# Nanobody substitutions against the transcriptional regulator ImmR

The target was the bacterial HTH-type transcriptional regulator ImmR: MDIGKRIRKLREKRGIEQLELAKALHIPQSKMNKIESGYQKRIEPDLLVELSKVLNVTVDYLVGSSNEANISKVEDINYFKNKIAEEFPDIDLMFKDMESLNAEDMKEIYEYIKFKKSQKK

The starting nanobody, numbered sequentially along its chain, was: EVQLVESGGGLVQTGGSLRLSCTASGSISDAALMGWYRQVPGTQYELVAGIIVGGKLIYEDSVKGRFTISRDNAKNTLYLQMNSLKPEDTGMYYCAGNFDGSSSRSWGQGTQVTVSS

A model of the two together, with the target as the first chain:
């Protein structure tokens, strides 16, 4: 999904008008519209950070690096990654290859590893 | 649904001050946007001042430097301090916000501000 469309969907979901968002970011509404429509594809890093704060999502979600928009669910993903590393230190997981997984997926992976380890005894 | 009740409107002379209050029936700390709107004659509500989640403030250009929005989360109350009032500030002022993750905006009943010349 295009970053501009993602921004627009998040803004509409929160009930914020495009002009209101533009004013909060100290940019003209015309620039906000070009970003949301995809006409302007490059967004300054400082503006991306402000967008993530106003829209209450991670920068990684905005740019498409993560399927998880919820900041608290990102914390859950990291929680289960850490539990795997702590409880199963002999398992070598390539978390880079799992970047598209959400919090529920990571929980299921943790439970599956735990189950398989318990079966080997 | 959050209920919003405005107060503090009235009649004031040019150059005077008013403080509007808006009390919510529930928490205002997580509102996506909460603010004060006034009705432009013949059509639509315009945002006069607002607070977006994350603490950013929005002001309409014509009120910058004269109006100050603030809130007290413990009292679930939003304020608008209106200084250096002008006749063109006359209108019905509404408290409104987007609560509980809803895209629907909740509105108060409005409070009249009248600025005499």
């Amino acid at each position: 999904m295009d970053i501009g469309k993602r921004i627009r969907k998040l803004r509409e979901k929160r009930g914020i008008e495009q002009l209101e968002l533009a004013k909060a970011l100290h940019i003209p509404q015309s620039k906000m519209n070009k970003i949301e429509s995809g006409y302007q594809k490059r967004i300054e890093p400082d503006l991306l950070v402000e967008l993530s704060k106003v829209l209450n999502v991670t920068v990684d979600y905005l740019v498409g690096s993560s399927n998880e928009a919820n900041i608290s669910k990102v914390e859950d993903i990291n929680y289960f990654k850490n539990k795997i590393a702590e409880e199963f230190p002999d398992i070598d997981l390539m978390f880079k290859d799992m970047e598209s997984l959400n919090a529920e997926d990571m929980k299921e992976i943790y439970e599956y590893i735990k189950f398989k380890k318990s079966q080997k005894k | 649904e959050v209920q919003l009740v405005e107060s503090g409107g009235g009649l004031v002379q040019t150059g005077g001050s008013l403080r509007l209050s808006c009390t919510a029936s529930g928490s205002i700390s997580d509102a996506a946007l909460m603010g004060w709107y006034r009705q432009v004659p013949g059509t639509q509500y315009e945002l006069v001042a607002g607070i977006i989640v994350g603490g950013k403030l929005i002001y309409e250009d014509s009120v910058k430097g004269r109006f100050t929005i603030s809130r007290d989360n413990a009292k679930n109350t939003l304020y608008l301090q209106m200084n250096s009032l002008k006749p063109e500030d006359t209108g019905m002022y509404y408290c409104a916000g987007n609560f509980d993750g809803s895209s629907s905006r909740s509105w108060g009943q409005g409070t009249q501000v009248t600025v005499s010349s």

All structures and outcomes here are computed predictions, and none has been tested experimentally.

## 1. V53Y/S103V/R105Y

Predicted affinity decreased with V53Y/S103V/R105Y, so the starting design remained the reference. In its CDR3, Arg105 formed a salt bridge with target Glu20 and a hydrogen bond to the Gly15 backbone, while Ser103 lay against target Lys13. Val53 in CDR2 only grazed the target. The candidate had no reliable placement. Losing the arginine's charge was a plausible cause, but the three substitutions could not be separated.

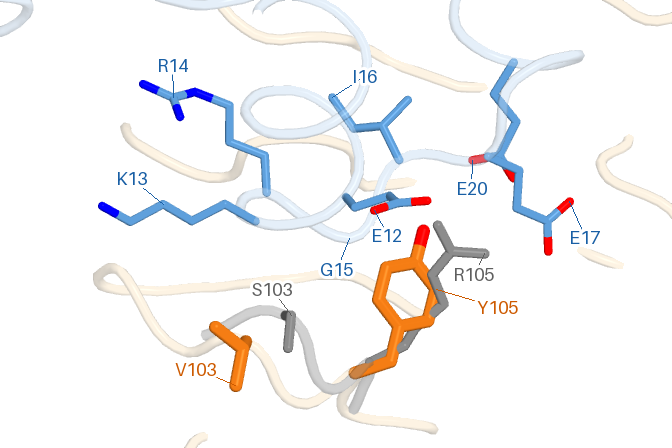
S103V/R105Y overlaid on the reference pose near target Lys13, Gly15 and Glu20, with old side chains gray, new ones orange and target residues blue. Each close-up shows one of several predicted models, with close polar atoms joined by dashes; the description keeps to bonds found in a majority of the models.

## 2. I52T

I52T was expected to hurt binding and was dropped. Ile52 in CDR2 rested on target Ala24 and Val54, a small hydrophobic patch, and with threonine the model found no convincing complex. In this background, the shorter, more polar side chain may have given up packing that the interface relied on.

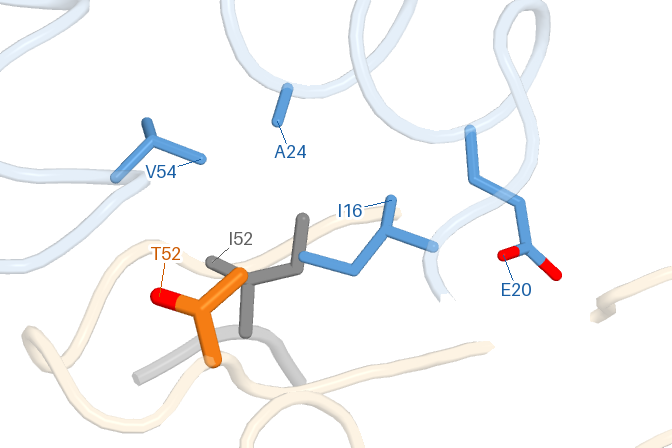
I52T beside target Ile16, Glu20, Ala24 and Val54.

## 3. A32Y

With A32Y, predicted affinity increased, and this candidate became the reference. Like the alanine, Tyr32 in CDR1 packed against target Arg14, but its ring offered a broader surface for the long arginine side chain. CDR3 also gained contacts: Asn98 hydrogen-bonded to the target's Gly15 backbone, and Arg105 added a salt bridge with target Glu17. The tyrosine may therefore have helped seat the neighboring loop.

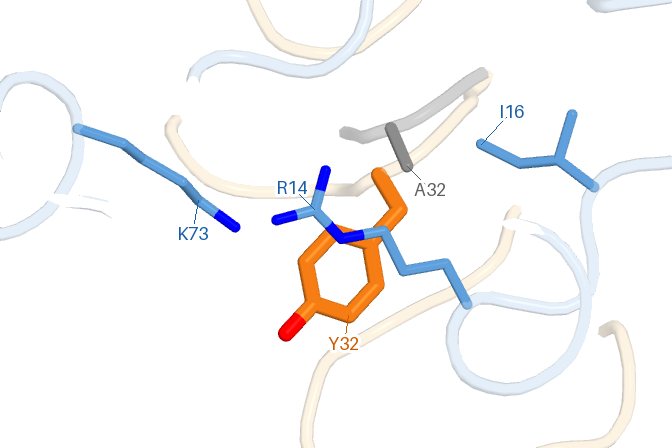
A32Y with target Arg14, Ile16 and Lys73.

## 4. S103L

The S103L candidate was expected to be a weaker binder than the reference and was set aside. Ser103 had only brushed target Lys13 and Gly15. Leucine appeared in a different pose, against target Phe88, Asp90, Ile91 and Lys117. A larger hydrophobic group probably suited the original polar surroundings poorly, and the new contacts did not compensate.

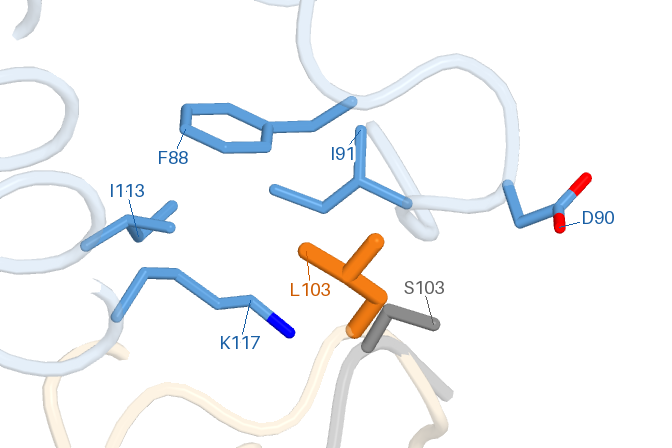
S103L near target Phe88, Asp90, Ile91 and Lys117, with the reference binder superposed on the new pose.

## 5. I58T

I58T was expected to hurt considerably and was not kept. Ile58 in CDR2 lay across target Lys23 and Ala24, on a helix where the lysine's aliphatic stem and the alanine's methyl group offer a nonpolar surface. With threonine, no dependable pose emerged. Shortening the side chain and adding a hydroxyl likely weakened that packing.

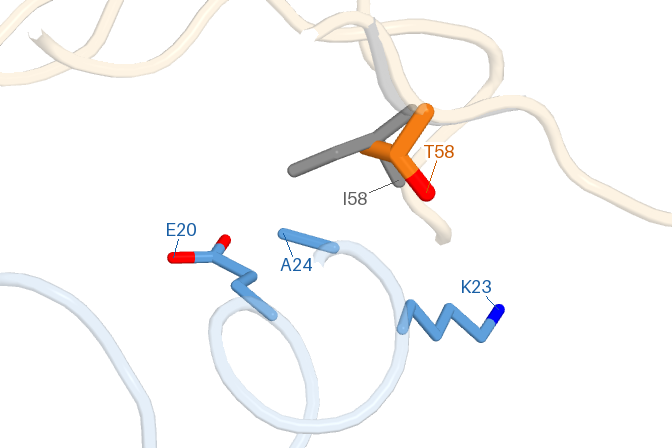
I58T overlaid on the reference pose beside target Glu20, Lys23 and Ala24.

## 6. D30S

D30S left predicted affinity essentially unchanged, and the reference kept its aspartate. Asp30 in CDR1 made only glancing contact with target Lys73, and serine had no persistent partner. The opposite charges apparently contributed little at this edge of the interface.

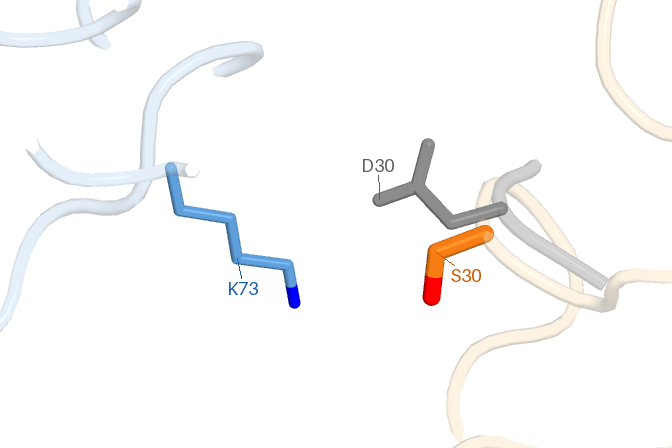
D30S and target Lys73.

## 7. G54P

Predicted affinity decreased with G54P, which was discarded. The binder's Gly54, in CDR2, had skimmed target Lys53, Val54 and Asn56, whereas proline made no lasting contact. The pose shifted, separating binder Ile52 from target Ala24 and breaking the salt bridge between binder Arg105 and target Glu17. Proline's restricted backbone may have reshaped the loop enough to disturb both.

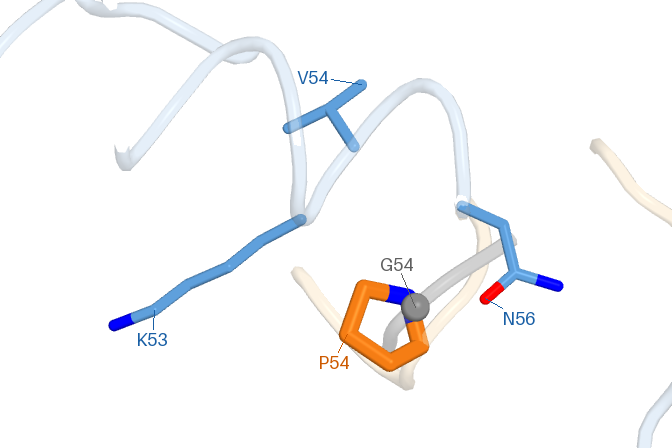
G54P beside target Lys53, Val54 and Asn56.

## 8. R105Q

R105Q was expected to make a much weaker binder, so arginine stayed. In the reference, Arg105 paired with target Glu17 and Glu20 while hydrogen-bonding to the Gly15 backbone. The glutamine candidate could not be placed reliably. Glutamine can donate hydrogen bonds but is shorter and neutral, suggesting that polarity alone was insufficient at this acidic patch.

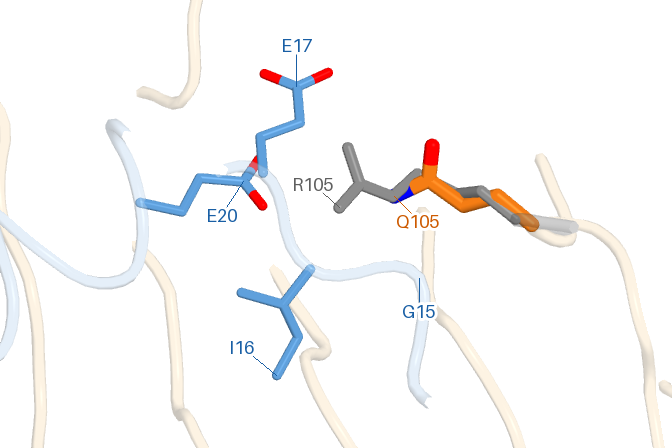
R105Q overlaid on the reference pose near target Gly15, Ile16, Glu17 and Glu20.

## 9. R105G

R105G brought a large decrease in predicted affinity and was rejected. Removing the side chain eliminated both salt bridges and the hydrogen bond to target Gly15. The nanobody adopted another pose, in which Gly105 made a backbone-to-backbone hydrogen bond with target Asp92. The arginine thus seemed to help determine where the nanobody docked.

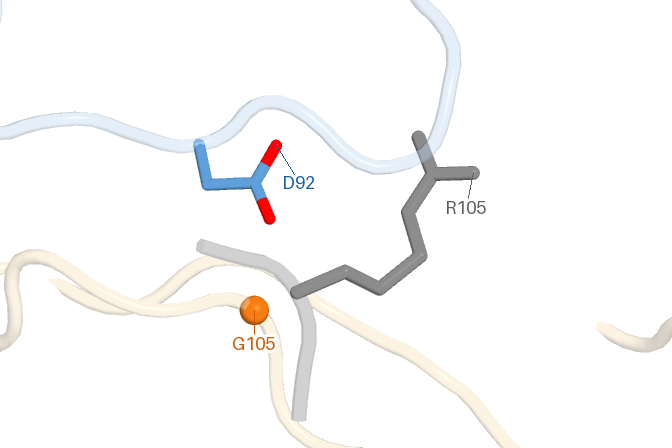
R105G and target Asp92, with the reference binder superposed on the new pose.

## 10. S103Y

S103Y was expected to hurt binding badly, and the reference stood. The serine's light contact with target Lys13 and Gly15 gave way to a complex with no well-defined arrangement. Such slight contacts hardly explained so large a loss. Taken with the leucine result, it suggested that this part of CDR3 tolerated bulk poorly.

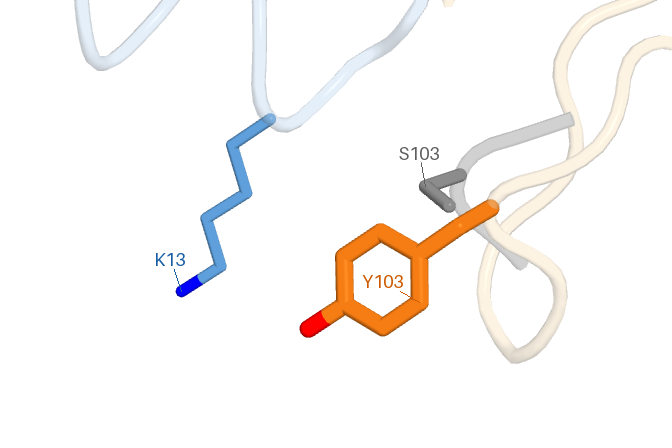
S103Y overlaid on the reference pose beside target Lys13.

## 11. D30N/Y32F/G54H

The D30N/Y32F/G54H candidate was expected to bind more weakly and was not carried forward. Asn30 had no stable partner, while Phe32 kept the contact with target Arg14 and also reached Asn56. His54 went beyond glycine's faint contacts, packing against target Lys53 and hydrogen-bonding to Asn56. The binder's Lys56 gained a hydrogen bond to the target's Ala24 backbone.

Against these gains, binder Leu47, Ile52 and Lys56 lost their packing on target Glu20, Ile16 and Val54, respectively. The new hydrogen bonds may not have repaid those losses, though no single substitution could be blamed.

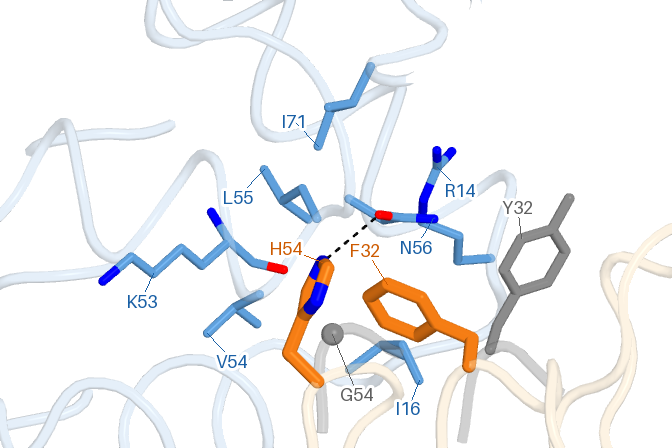
Y32F/G54H with target Arg14, Lys53, Val54 and Asn56.

## 12. M34V/G54D/D100A

Predicted affinity increased with M34V/G54D/D100A, and all three entered the reference. Neither position 34 in CDR1 nor position 100 in CDR3 touched the target consistently, before or after. Asp54 packed against target Lys53, more substantially than glycine had, although it also brought a negative charge close to target Glu50. Binder Ser103 settled against target Lys13, and Ile52 lost contact with target Ile16.

The added packing may have outweighed the repulsion, or the other two substitutions may have acted through loop shape. The credit belonged to the set.

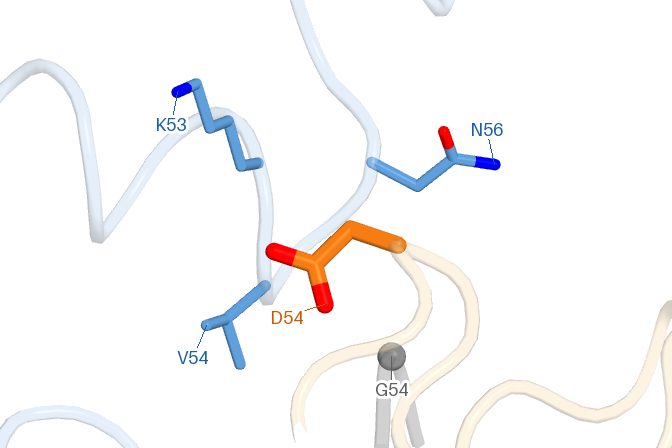
G54D beside target Lys53, Val54 and Asn56.

## 13. I52T

On this reference, I52T was expected to help, and it was retained. Threonine kept isoleucine's contact with target Val54 but gave up Ala24, while the binder's Lys56 gained packing against target Glu50.

The same substitution had lowered predicted affinity in candidate 2, before A32Y and M34V/G54D/D100A were present. Perhaps the better-supported interface no longer needed isoleucine's reach, and a smaller residue let CDR2 settle. The contacts did not reveal which earlier substitution made the difference.

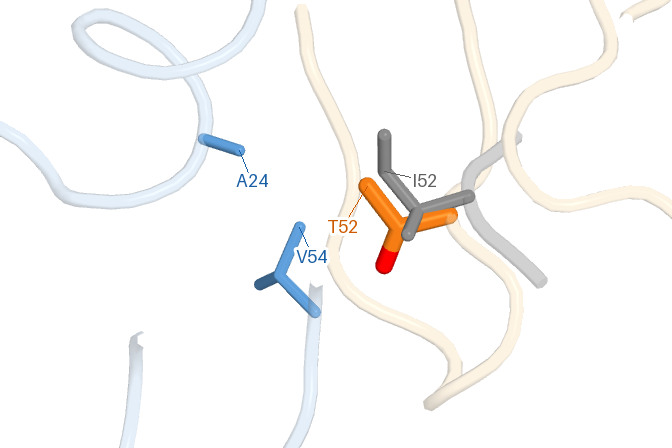
I52T with target Ala24 and Val54.

## 14. R105I

Predicted affinity decreased sharply with R105I, leaving the reference as it was. Arg105 had still been engaging target Glu17, Glu20 and the Gly15 backbone, and isoleucine yielded no credible pose. A branched hydrocarbon can supply neither charge nor side-chain hydrogen bonds, so the interface apparently still depended on this polar anchor.

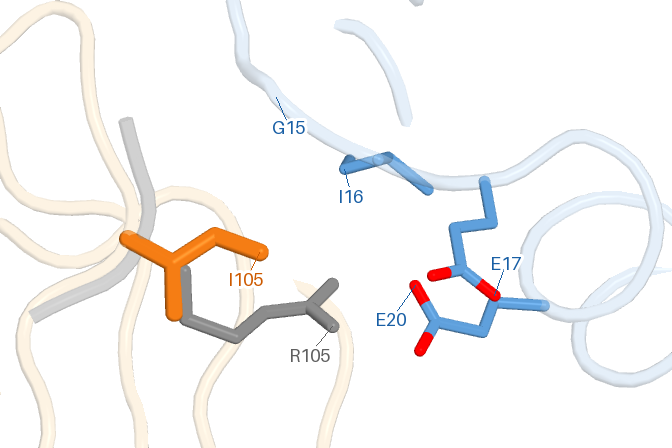
R105I overlaid on the reference pose near target Gly15, Ile16, Glu17 and Glu20.

## 15. Y32F

Y32F alone was expected to give a far weaker binder, and tyrosine was kept. Tyr32 lay against target Arg14 and Asn56. Phenylalanine touched these plus target Val54 and Leu55, but the pose shifted. Framework Tyr37 gained packing on target Glu20, while binder Thr52 lost target Val54 and binder Asp54 lost both Lys53 and Val54.

No hydrogen bond from the Tyr32 hydroxyl was evident. Without that polar tip, the ring may have slid toward more hydrophobic surface at the expense of CDR2.

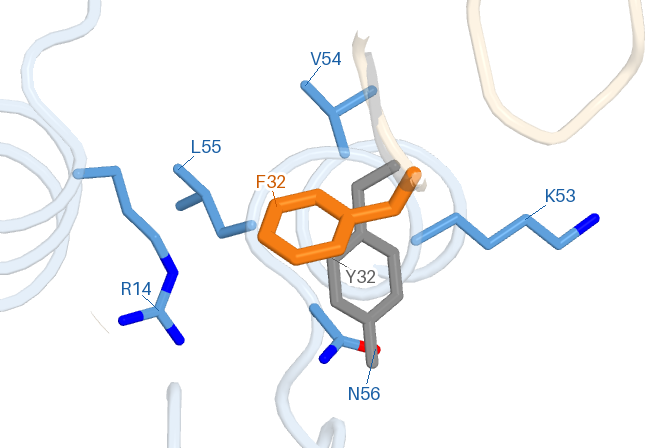
Y32F near target Arg14, Val54, Leu55 and Asn56, with the reference binder superposed on the new pose.

## 16. L33R/D54I/I58L

L33R/D54I/I58L was expected to hurt greatly and was not adopted. In the reference, Leu33 in CDR1 packed against target Ile16 and Glu20, Asp54 against target Lys53 and Val54, and Ile58 against target Lys23 and Ala24. The candidate had no trustworthy pose. It removed the like-charge pairing with target Glu50, but also put a charge at a packing position and altered the branching at position 58. Any of the three substitutions could have been responsible.

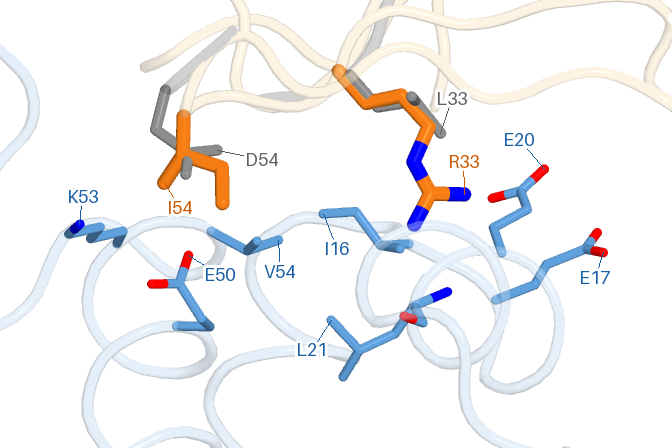
L33R/D54I overlaid on the reference pose near target Ile16, Glu20, Glu50, Lys53 and Val54.

## What the predictions favored

The best design overall was candidate 13, carrying A32Y/M34V/I52T/G54D/D100A. It had a well-defined modelled interface and was expected to be a much stronger binder than the starting nanobody.

Its sequence was: EVQLVESGGGLVQTGGSLRLSCTASGSISDAYLVGWYRQVPGTQYELVAGITVDGKLIYEDSVKGRFTISRDNAKNTLYLQMNSLKPEDTGMYYCAGNFAGSSSRSWGQGTQVTVSS

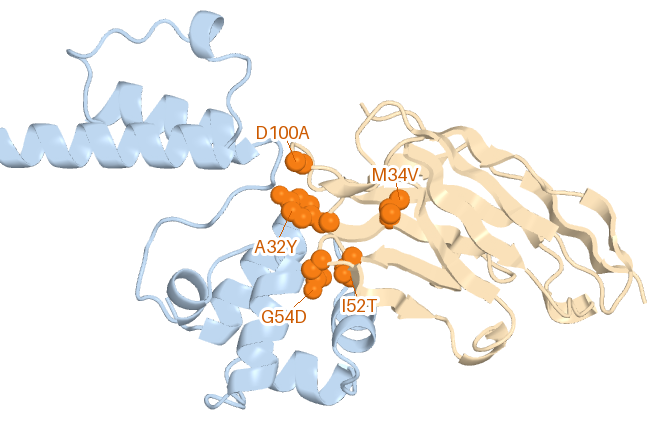
The final complex, with the target pale blue, the binder pale orange and side chains that differ from the start shown as orange spheres.

The predictions favored a long, positively charged side chain at binder position 105, with arginine bridging target Glu17 and Glu20 and bonding to the Gly15 backbone. Around it, binder Asn98 hydrogen-bonded to the backbone of target Arg14 and Gly15, and Leu33, Tyr37 and Leu47 surrounded target Glu20. Position 32 did best with tyrosine, lying against target Arg14 and Asn56.

In CDR2, the predictions favored hydrophobic Ile58 on target Lys23 and Ala24, and the binder's Lys56 kept a salt bridge with target Glu50. Threonine at 52, against target Val54, was preferred only in the later background. Aspartate at 54 was favored as part of a set, despite the nearby like charge.

The substitutions to avoid, by these predictions, were neutral residues at 105, bulky ones at 103, threonine at 58, proline at 54 and phenylalanine in place of Tyr32.